# Minibinder mutations against an Hpt domain-containing protein

The target is an Hpt domain-containing protein from Nitrosomonadales.

Target sequence: MIDANTEGLRENGRQTSATAPVDVNVLKKLVGDDEAMIRELLHEFRLSSSGIAAELRAACAAGQATAAGALAHKLKSPARSVGALALGELCEKMEKAGKAGDTATLTMLLAGFELELAGVERFLEGRLS

Starting minibinder: SRRERLERLADRLTEILERPIRILPALRAQGGEAAEETREMAEIVPTSEELIAWVLGRAAEAQ

In silico complex, binder last:
């Protein structure tokens, strides 16, 4: 039962830190090595992403494609700025689907968004502790 | 207050990012001689402007 996948759980999870859901070097290029400022920005992002995710889930459940697209747009730029680049890509796709009124694509993308955001949240929890 | 903290954060970001934002138009007007510097600043300035705007938006929503 303990195969390479199980034995590599630590390696897969932890050694993907170079491909972590948040690349803090993106933010460091913008503001330098000011740890206090970096932590303050990441803290605000954590709050914003959690709030927008809740609204996004509600908009998708209500079939409100335009509202969902606008919410995704609102999170796209801060996600890119803090280095949550995969999350930012999902936001762009959801924004485009919302503008197109494509609720089916939004529902599909929301599942991926939730998974990516969960990884981002876990990373930020560890980085800010 | 959290709003005041966020406004000060936006002020500090503006101070840090003022030069890249200010000089990018002039770099673009120069053309080829500044191509590398223009490329570097073009990658930073839009994100910088969006980051500042985002923090200000957070401050406006605070409280």
């Amino acid at each position: 039962m303990i195969d390479a996948n199980t034995e590599g759980l630590r390696e897969n999870g932890r050694q993907t830190s170079a491909t972590a859901p948040v690349d803090v070097n993106v933010l460091k290029k913008l503001v330098g090595d000011d740890e206090a400022m970096i932590r303050e920005l990441l803290h605000e992002f954590r709050l914003s992403s959690s709030g927008i995710a809740a609204e996004l889930r509600a908009a998708c459940a209500a079939g409100q494609a335009t509202a969902a697209g606008a919410l995704a747009h609102k999170l796209k730029s801060p996600a890119r700025s803090v280095g949550a680049l995969a999350l930012g890509e999902l936001c762009e796709k959801m924004e485009k689907a919302g503008k197109a009124g494509d609720t089916a694509t939004l529902t599909m993308l929301l599942a991926g968004f939730e998974l990516e955001l969960a990884g981002v949240e876990r990373f930020l929890e560890g980085r800010l502790s | 207050s959290r709003r005041e903290r966020l406004e000060r954060l936006a002020d500090r970001l503006t101070e840090i990012l003022e030069r890249p934002i200010r000089i990018l138009p002039a770099l673009r007007a120069q053309g080829g001689e500044a191509a590398e510097e223009t490329r570097e600043m073009a990658e930073i300035v839009p994100t910088s402007e969006e980051l500042i705007a985002w923090v200000l938006g957070r401050a406006a929503e605070a409280q």

All structures and binding effects here are computed, not measured, and may be mistaken.

## Helix 1 along target M37, E40 and E44

Candidate 1 changes the binder's R to W at position 2, L to W at position 9 and I to S at position 16. R2 forms a salt bridge with target E44, L9 lies against target M37, E40 and L41, and I16 touches that same methionine. It ranks far below the starting design, our initial reference. No reliable pose emerges, so the cause is unclear.

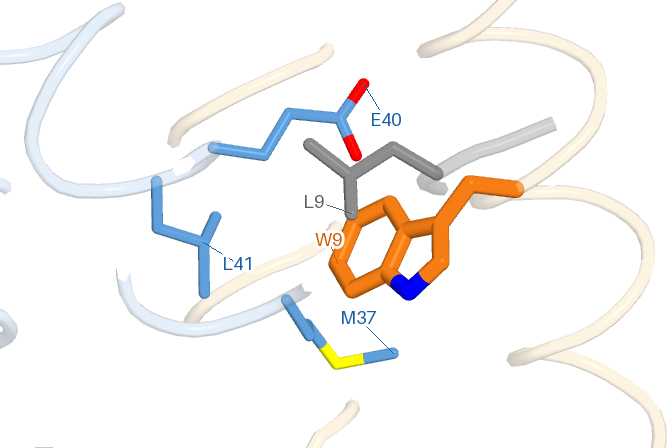
L to W at position 9, overlaid on the reference pose near target M37, E40 and L41, with the old side chain gray, the new one orange and target residues blue. Each close-up shows one of several predicted models, with close polar atoms joined by dashes; the text counts only contacts that most of the models share.

Candidate 2 takes R to L at position 2, L to F at position 13 and R to I at position 58. Both arginines pair with target E44, R58 also meets target S48, and L13 rests on target M37 and L41. Predicted affinity falls steeply. The binding mode is uncertain, but removing both charged partners of the glutamate is a plausible cost.

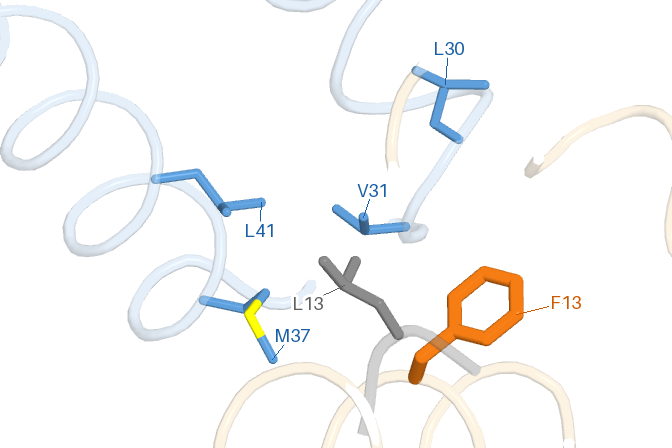
L to F at position 13, with target L30, V31, M37 and L41.

Candidate 3 combines R to Y at position 2, G in place of L at position 6, and L to V at position 13. R2 and L6 contact target E44, and L13 contacts target M37 and L41. It is far inferior by the score and cannot be placed dependably. Glycine may loosen the helix, and valine has less reach.

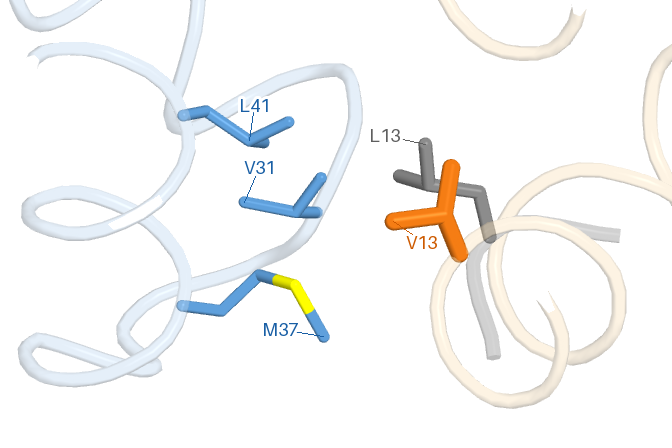
L to V at position 13, with target V31, M37 and L41.

Candidate 4 changes only L to K at position 6, where the leucine leans on target E44. It is expected to be a much weaker binder. K6 touches the glutamate without forming a salt bridge, and binder R58 loses its own, although binder W54 gains a hydrogen bond to target S48. The extra charge may disturb the existing pairing.

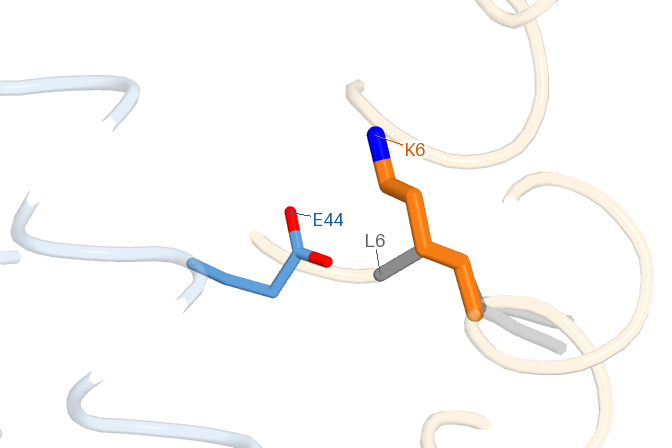
L to K at position 6, beside target E44.

Candidate 5 swaps R to K at position 5, where the arginine pairs with target E40. It ranks about level, and the reference is retained. K5 only grazes the glutamate, suggesting that this salt bridge contributes little.

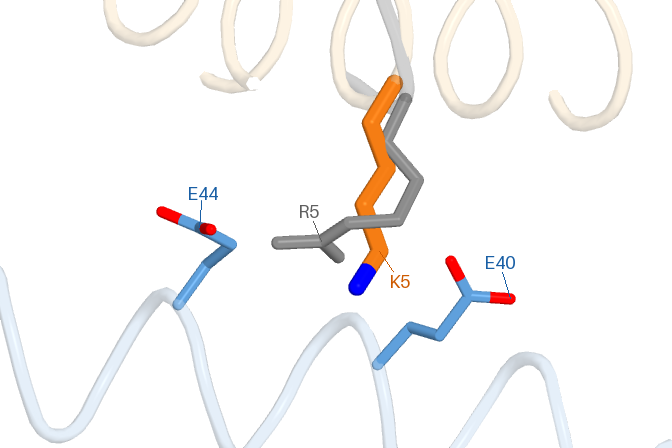
R to K at position 5, with target E40 and E44.

## The patch around target V31, M37 and L41

Candidate 6 changes L to M at position 13, which sits against target M37 and L41. Predicted affinity rises, and this becomes the reference. M13 keeps both contacts and adds target V31, which binder I16 now also reaches, while binder E50 lies less closely against target S77. The longer, flexible methionine probably spans this hydrophobic patch better.

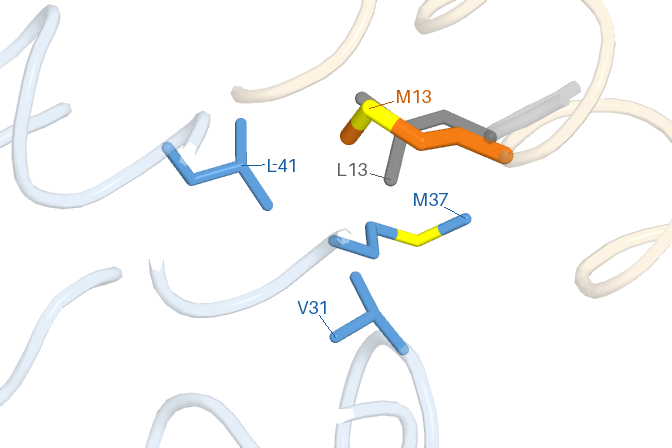
L to M at position 13, with target V31, M37 and L41.

Candidate 7 shortens L to A at position 9, where the leucine covers target M37, E40 and L41. It ranks much lower. A9 reaches only the methionine. Binder R5 takes over the salt bridge to target E40 from R12, while M13 loses target L41 and I16 loses target M37. The leucine's bulk seems to keep its neighbors seated too.

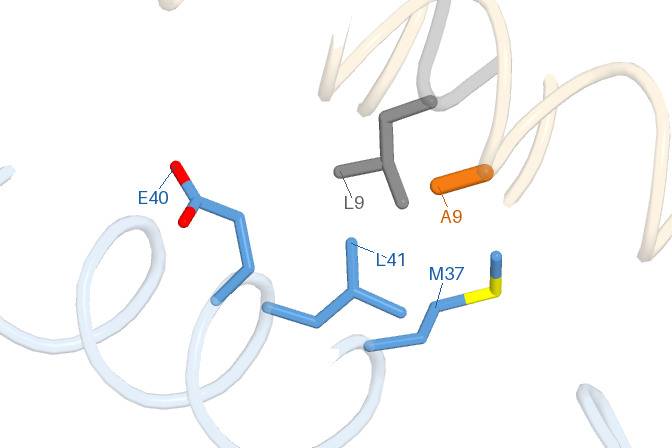
L to A at position 9, with target M37, E40 and L41.

Candidate 8 carries L to F at position 6, R to K at position 12 and E to N at position 50. L6 touches target E44, R12 touches target M37 and pairs with target E40, and E50 hydrogen-bonds to target S77. A much weaker binder is expected. F6 keeps its contact, K12 switches its salt bridge to target D34, and N50 meets the serine without a hydrogen bond. Binder L9 also leaves target E40, which R5 now pairs with. These rearrangements may share the blame.

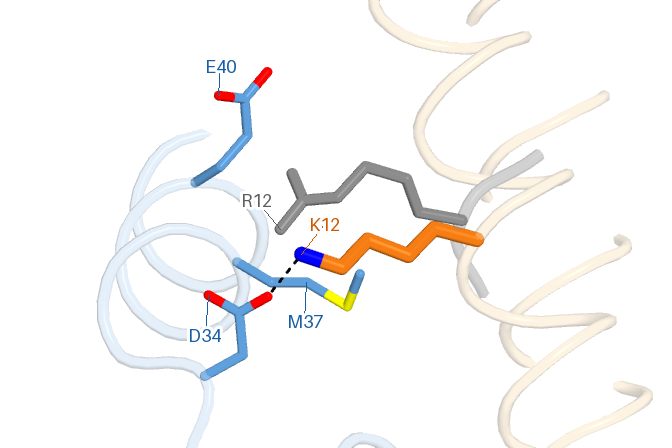
R to K at position 12, with target D34, M37 and E40.

Candidate 9 changes R to P at position 5, L to E at position 9 and I to V at position 16. R5 now only brushes target E40, L9 covers target M37, E40 and L41, and I16 meets target V31 and M37. Predicted affinity falls sharply, and the pose is unresolved. Proline may break the helix, and E9 would face an acidic residue.

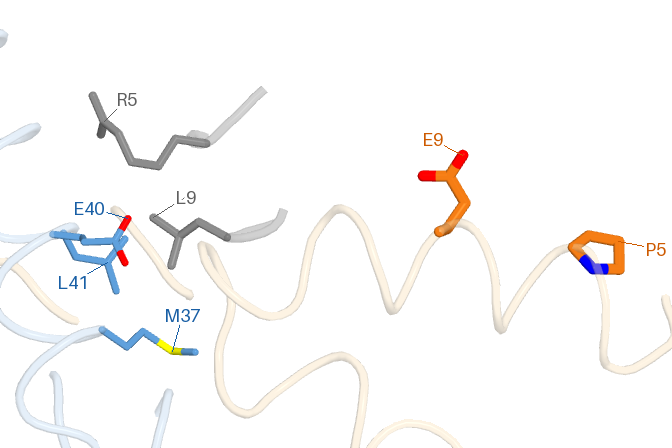
L to E at position 9 and R to P at position 5, overlaid on the reference pose near target M37, E40 and L41.

Candidate 10 has L to I at position 9, M to Q at position 13 and L to Y at position 51. All three original residues touch target L41, with L9 and M13 also on target M37 and L51 on target S81. By the score it is greatly inferior. Without a trustworthy pose, we can only suspect that added polarity and altered shapes spoil the hydrophobic fit.

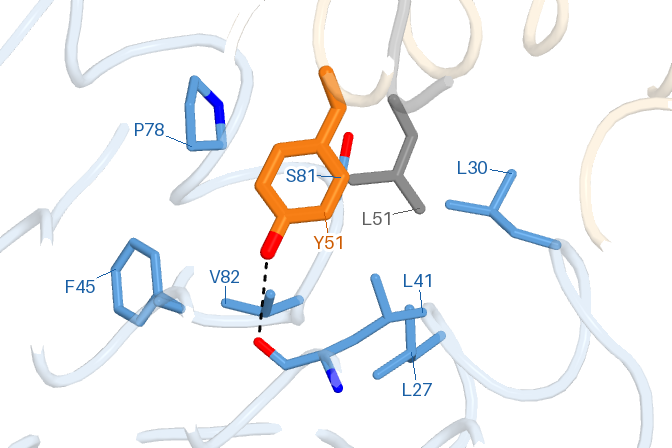
L to Y at position 51, with target L27, L30, L41, F45, P78, S81 and V82.

Candidate 11 brings R to I at position 12, M to N at position 13 and L to I at position 51. R12 pairs with target E40, M13 spans target V31, M37 and L41, and L51 meets target L41 and S81. It ranks far lower, with no settled binding mode. Short, polar asparagine is probably a poor match for the patch, though it is not tested alone.

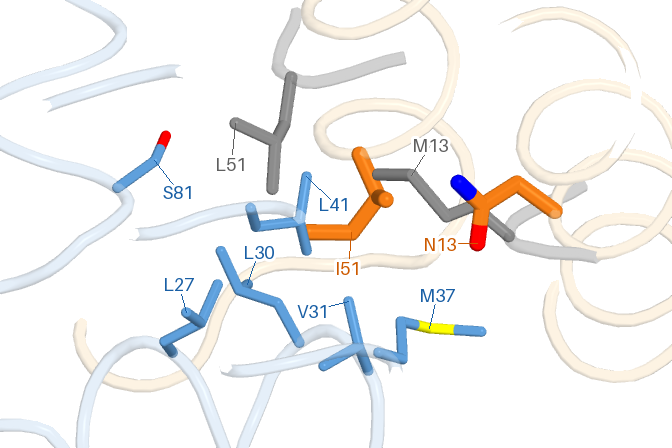
M to N at position 13 and L to I at position 51, overlaid on the reference pose near target L27, L30, V31, M37, L41 and S81.

Candidate 12 makes R to G at position 2, R to D at position 5 and R to K at position 12. R2 pairs with target E44, R5 brushes target E40, and R12 pairs with it while touching target M37. Predicted affinity falls a long way. G2 and D5 make no lasting contact, and K12 keeps only the methionine. Losing positive charge opposite two glutamates is the likely problem.

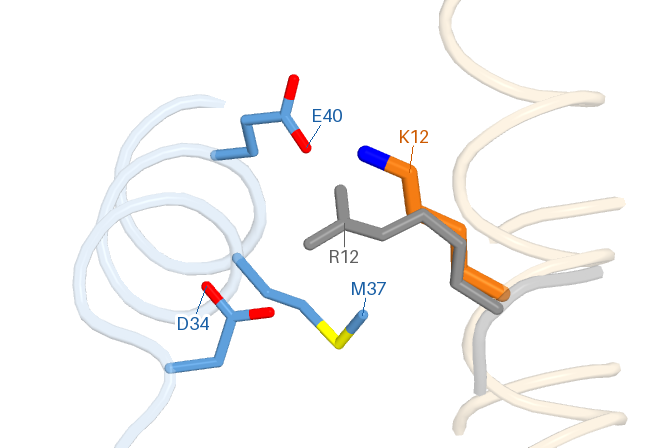
R to K at position 12, with target D34, M37 and E40.

Candidate 13 changes just L to R at position 9, which faces target M37, E40 and L41. It is expected to bind far more weakly, and its placement is unreliable. Despite the nearby glutamate, this site appears to need hydrophobic bulk more than charge.

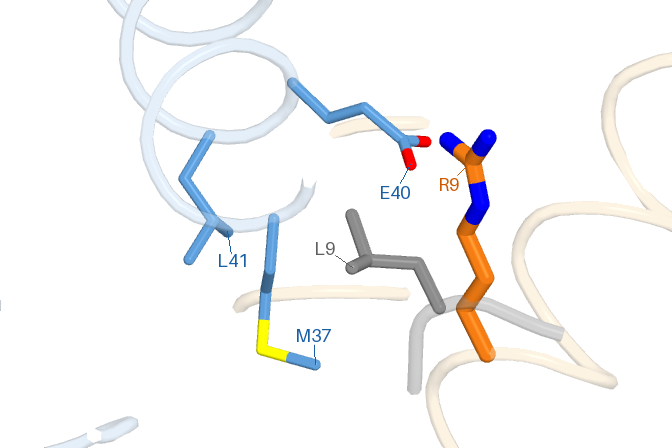
L to R at position 9, overlaid on the reference pose near target M37, E40 and L41.

## Helix 2 and its neighbors on helix 1

Candidate 14 combines R to H at position 5, E to L at position 50 and W to Y at position 54. R5 brushes target E40, E50 hydrogen-bonds to target S77, and W54 lies across target E44, F45, S48 and P78. It is far inferior by the score. H5 hydrogen-bonds to target E40 and Y54 to the backbone of target E44, but Y54 loses target F45 and L50 scarcely reaches the serine. The new bonds apparently cannot offset these losses.

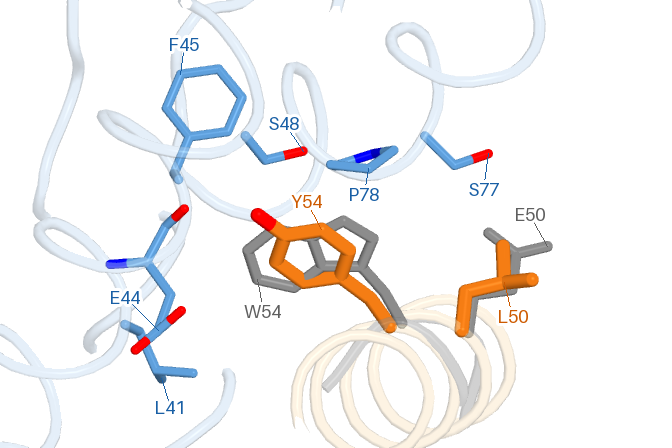
W to Y at position 54 and E to L at position 50, with target L41, E44, F45, S48, S77 and P78.

Candidate 15 takes I to V at position 16, P to S at position 20 and T to Q at position 47. I16 touches target V31 and M37, P20 has no persistent contact, and T47 rests on target L30. It ranks higher and becomes the reference. V16 keeps only target V31, S20 stays off the target, and Q47 still meets target L30, whose backbone gains a hydrogen bond from binder S48. That bond may help, but no single mutation can be credited.

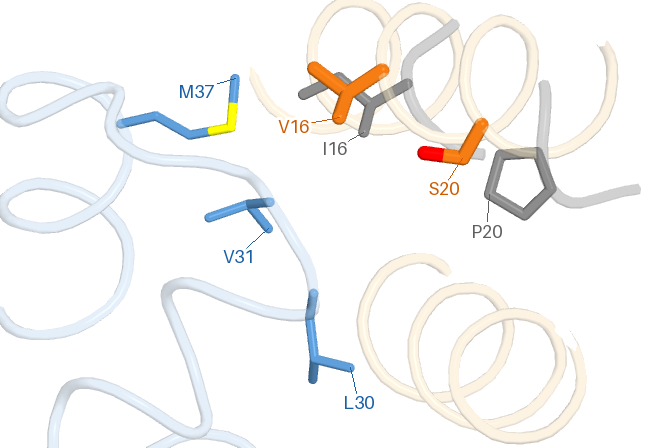
I to V at position 16 and P to S at position 20, with target L30, V31 and M37.

Candidate 16 changes R to H at position 12, W to D at position 54 and V to F at position 55. R12 pairs with target E40, W54 covers target E44, F45 and P78, and V55 skims target L41. Predicted affinity falls heavily, and no clear pose forms. One likely cost is trading a broad ring for an acid beside a target glutamate.

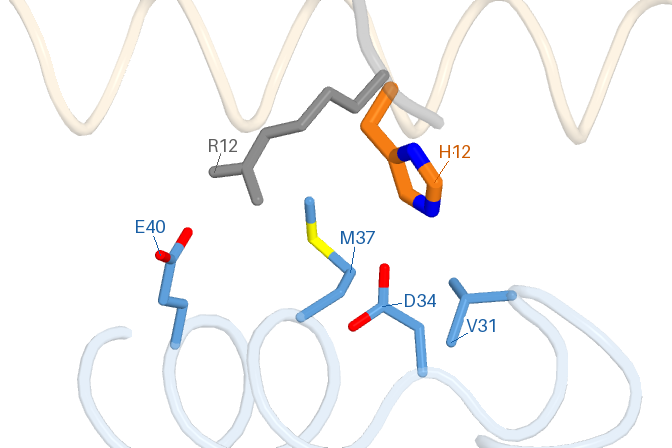
R to H at position 12, with target V31, D34, M37 and E40.

Candidate 17 has R to K at position 2, L to T at position 51 and R to K at position 58. Both arginines pair with target E44, and L51 touches target L41 and S81. It ranks much lower. K2 keeps its salt bridge, K58 hardly makes contact, and T51 trades target L41 for target L30 and a hydrogen bond to target S81. The binder shifts: W54 reaches target L41 and V82, while L6, L9 and R12 lose contacts with the target's glutamates. The shorter side chains may let it slip.

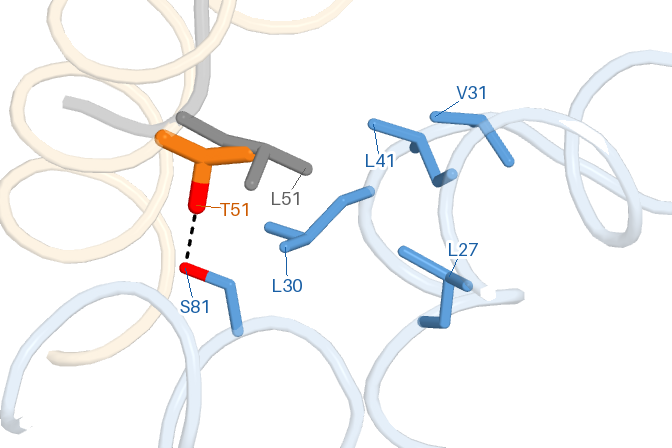
L to T at position 51, with target L27, L30, V31, L41 and S81.

Candidate 18 makes V to M at position 16, E to H at position 50 and W to L at position 54. V16 touches target V31, E50 hydrogen-bonds to target S77, and W54 covers target E44, F45 and P78. It is expected to be a far weaker binder. M16 adds target M37, but H50 makes no hydrogen bond and L54 reaches only target S48. Binder R12 loses its salt bridge, and binder S48 its hydrogen bond. Leucine is probably too small to replace the ring, though the other mutations may contribute.

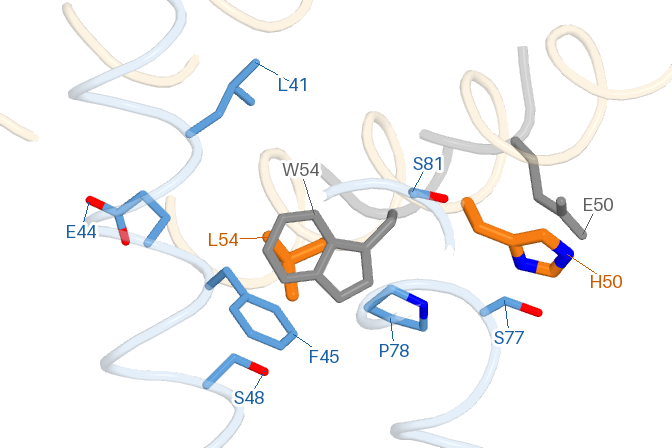
W to L at position 54 and E to H at position 50, with target L41, E44, F45, S48, S77, P78 and S81.

## The whole interface

The best design is candidate 15, which carries M13, V16, S20 and Q47. It ranks far above the start and has a confidently predicted interface.

Final minibinder: SRRERLERLADRMTEVLERSIRILPALRAQGGEAAEETREMAEIVPQSEELIAWVLGRAAEAQ

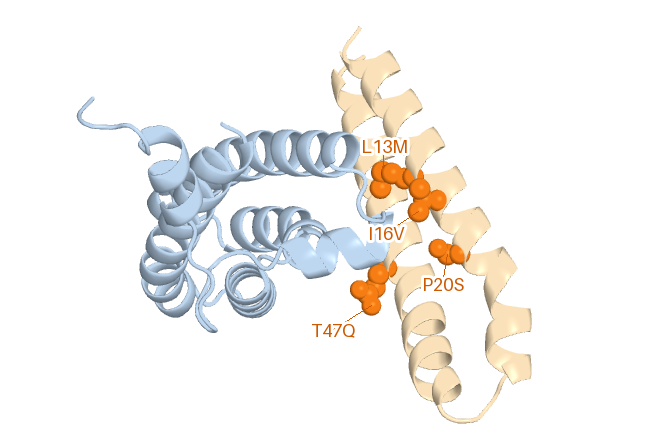
The final complex, with the target pale blue, the binder pale orange and side chains that differ from the start as orange spheres.

The predictions favor a hydrophobic center, with binder L9 on target M37 and L41 and a flexible M13 extending to target V31. Single mutations support these two choices directly. Combined mutations suggest keeping L51 against target L41 and the broad W54 ring over target F45 and P78. Binder V16, I44, Q47 and S48 line the edge at target L30 and V31.

Around this center, the favored design pairs binder R2 and R58 with target E44, R12 with target E40, E50 with target S77 and E61 with target K74. Position 5 tolerates lysine. The predictions argue against alanine or arginine at position 9 and lysine at position 6 and, less directly, against polar residues at position 13, smaller ones at position 54 and removing the arginines that face the target's glutamates.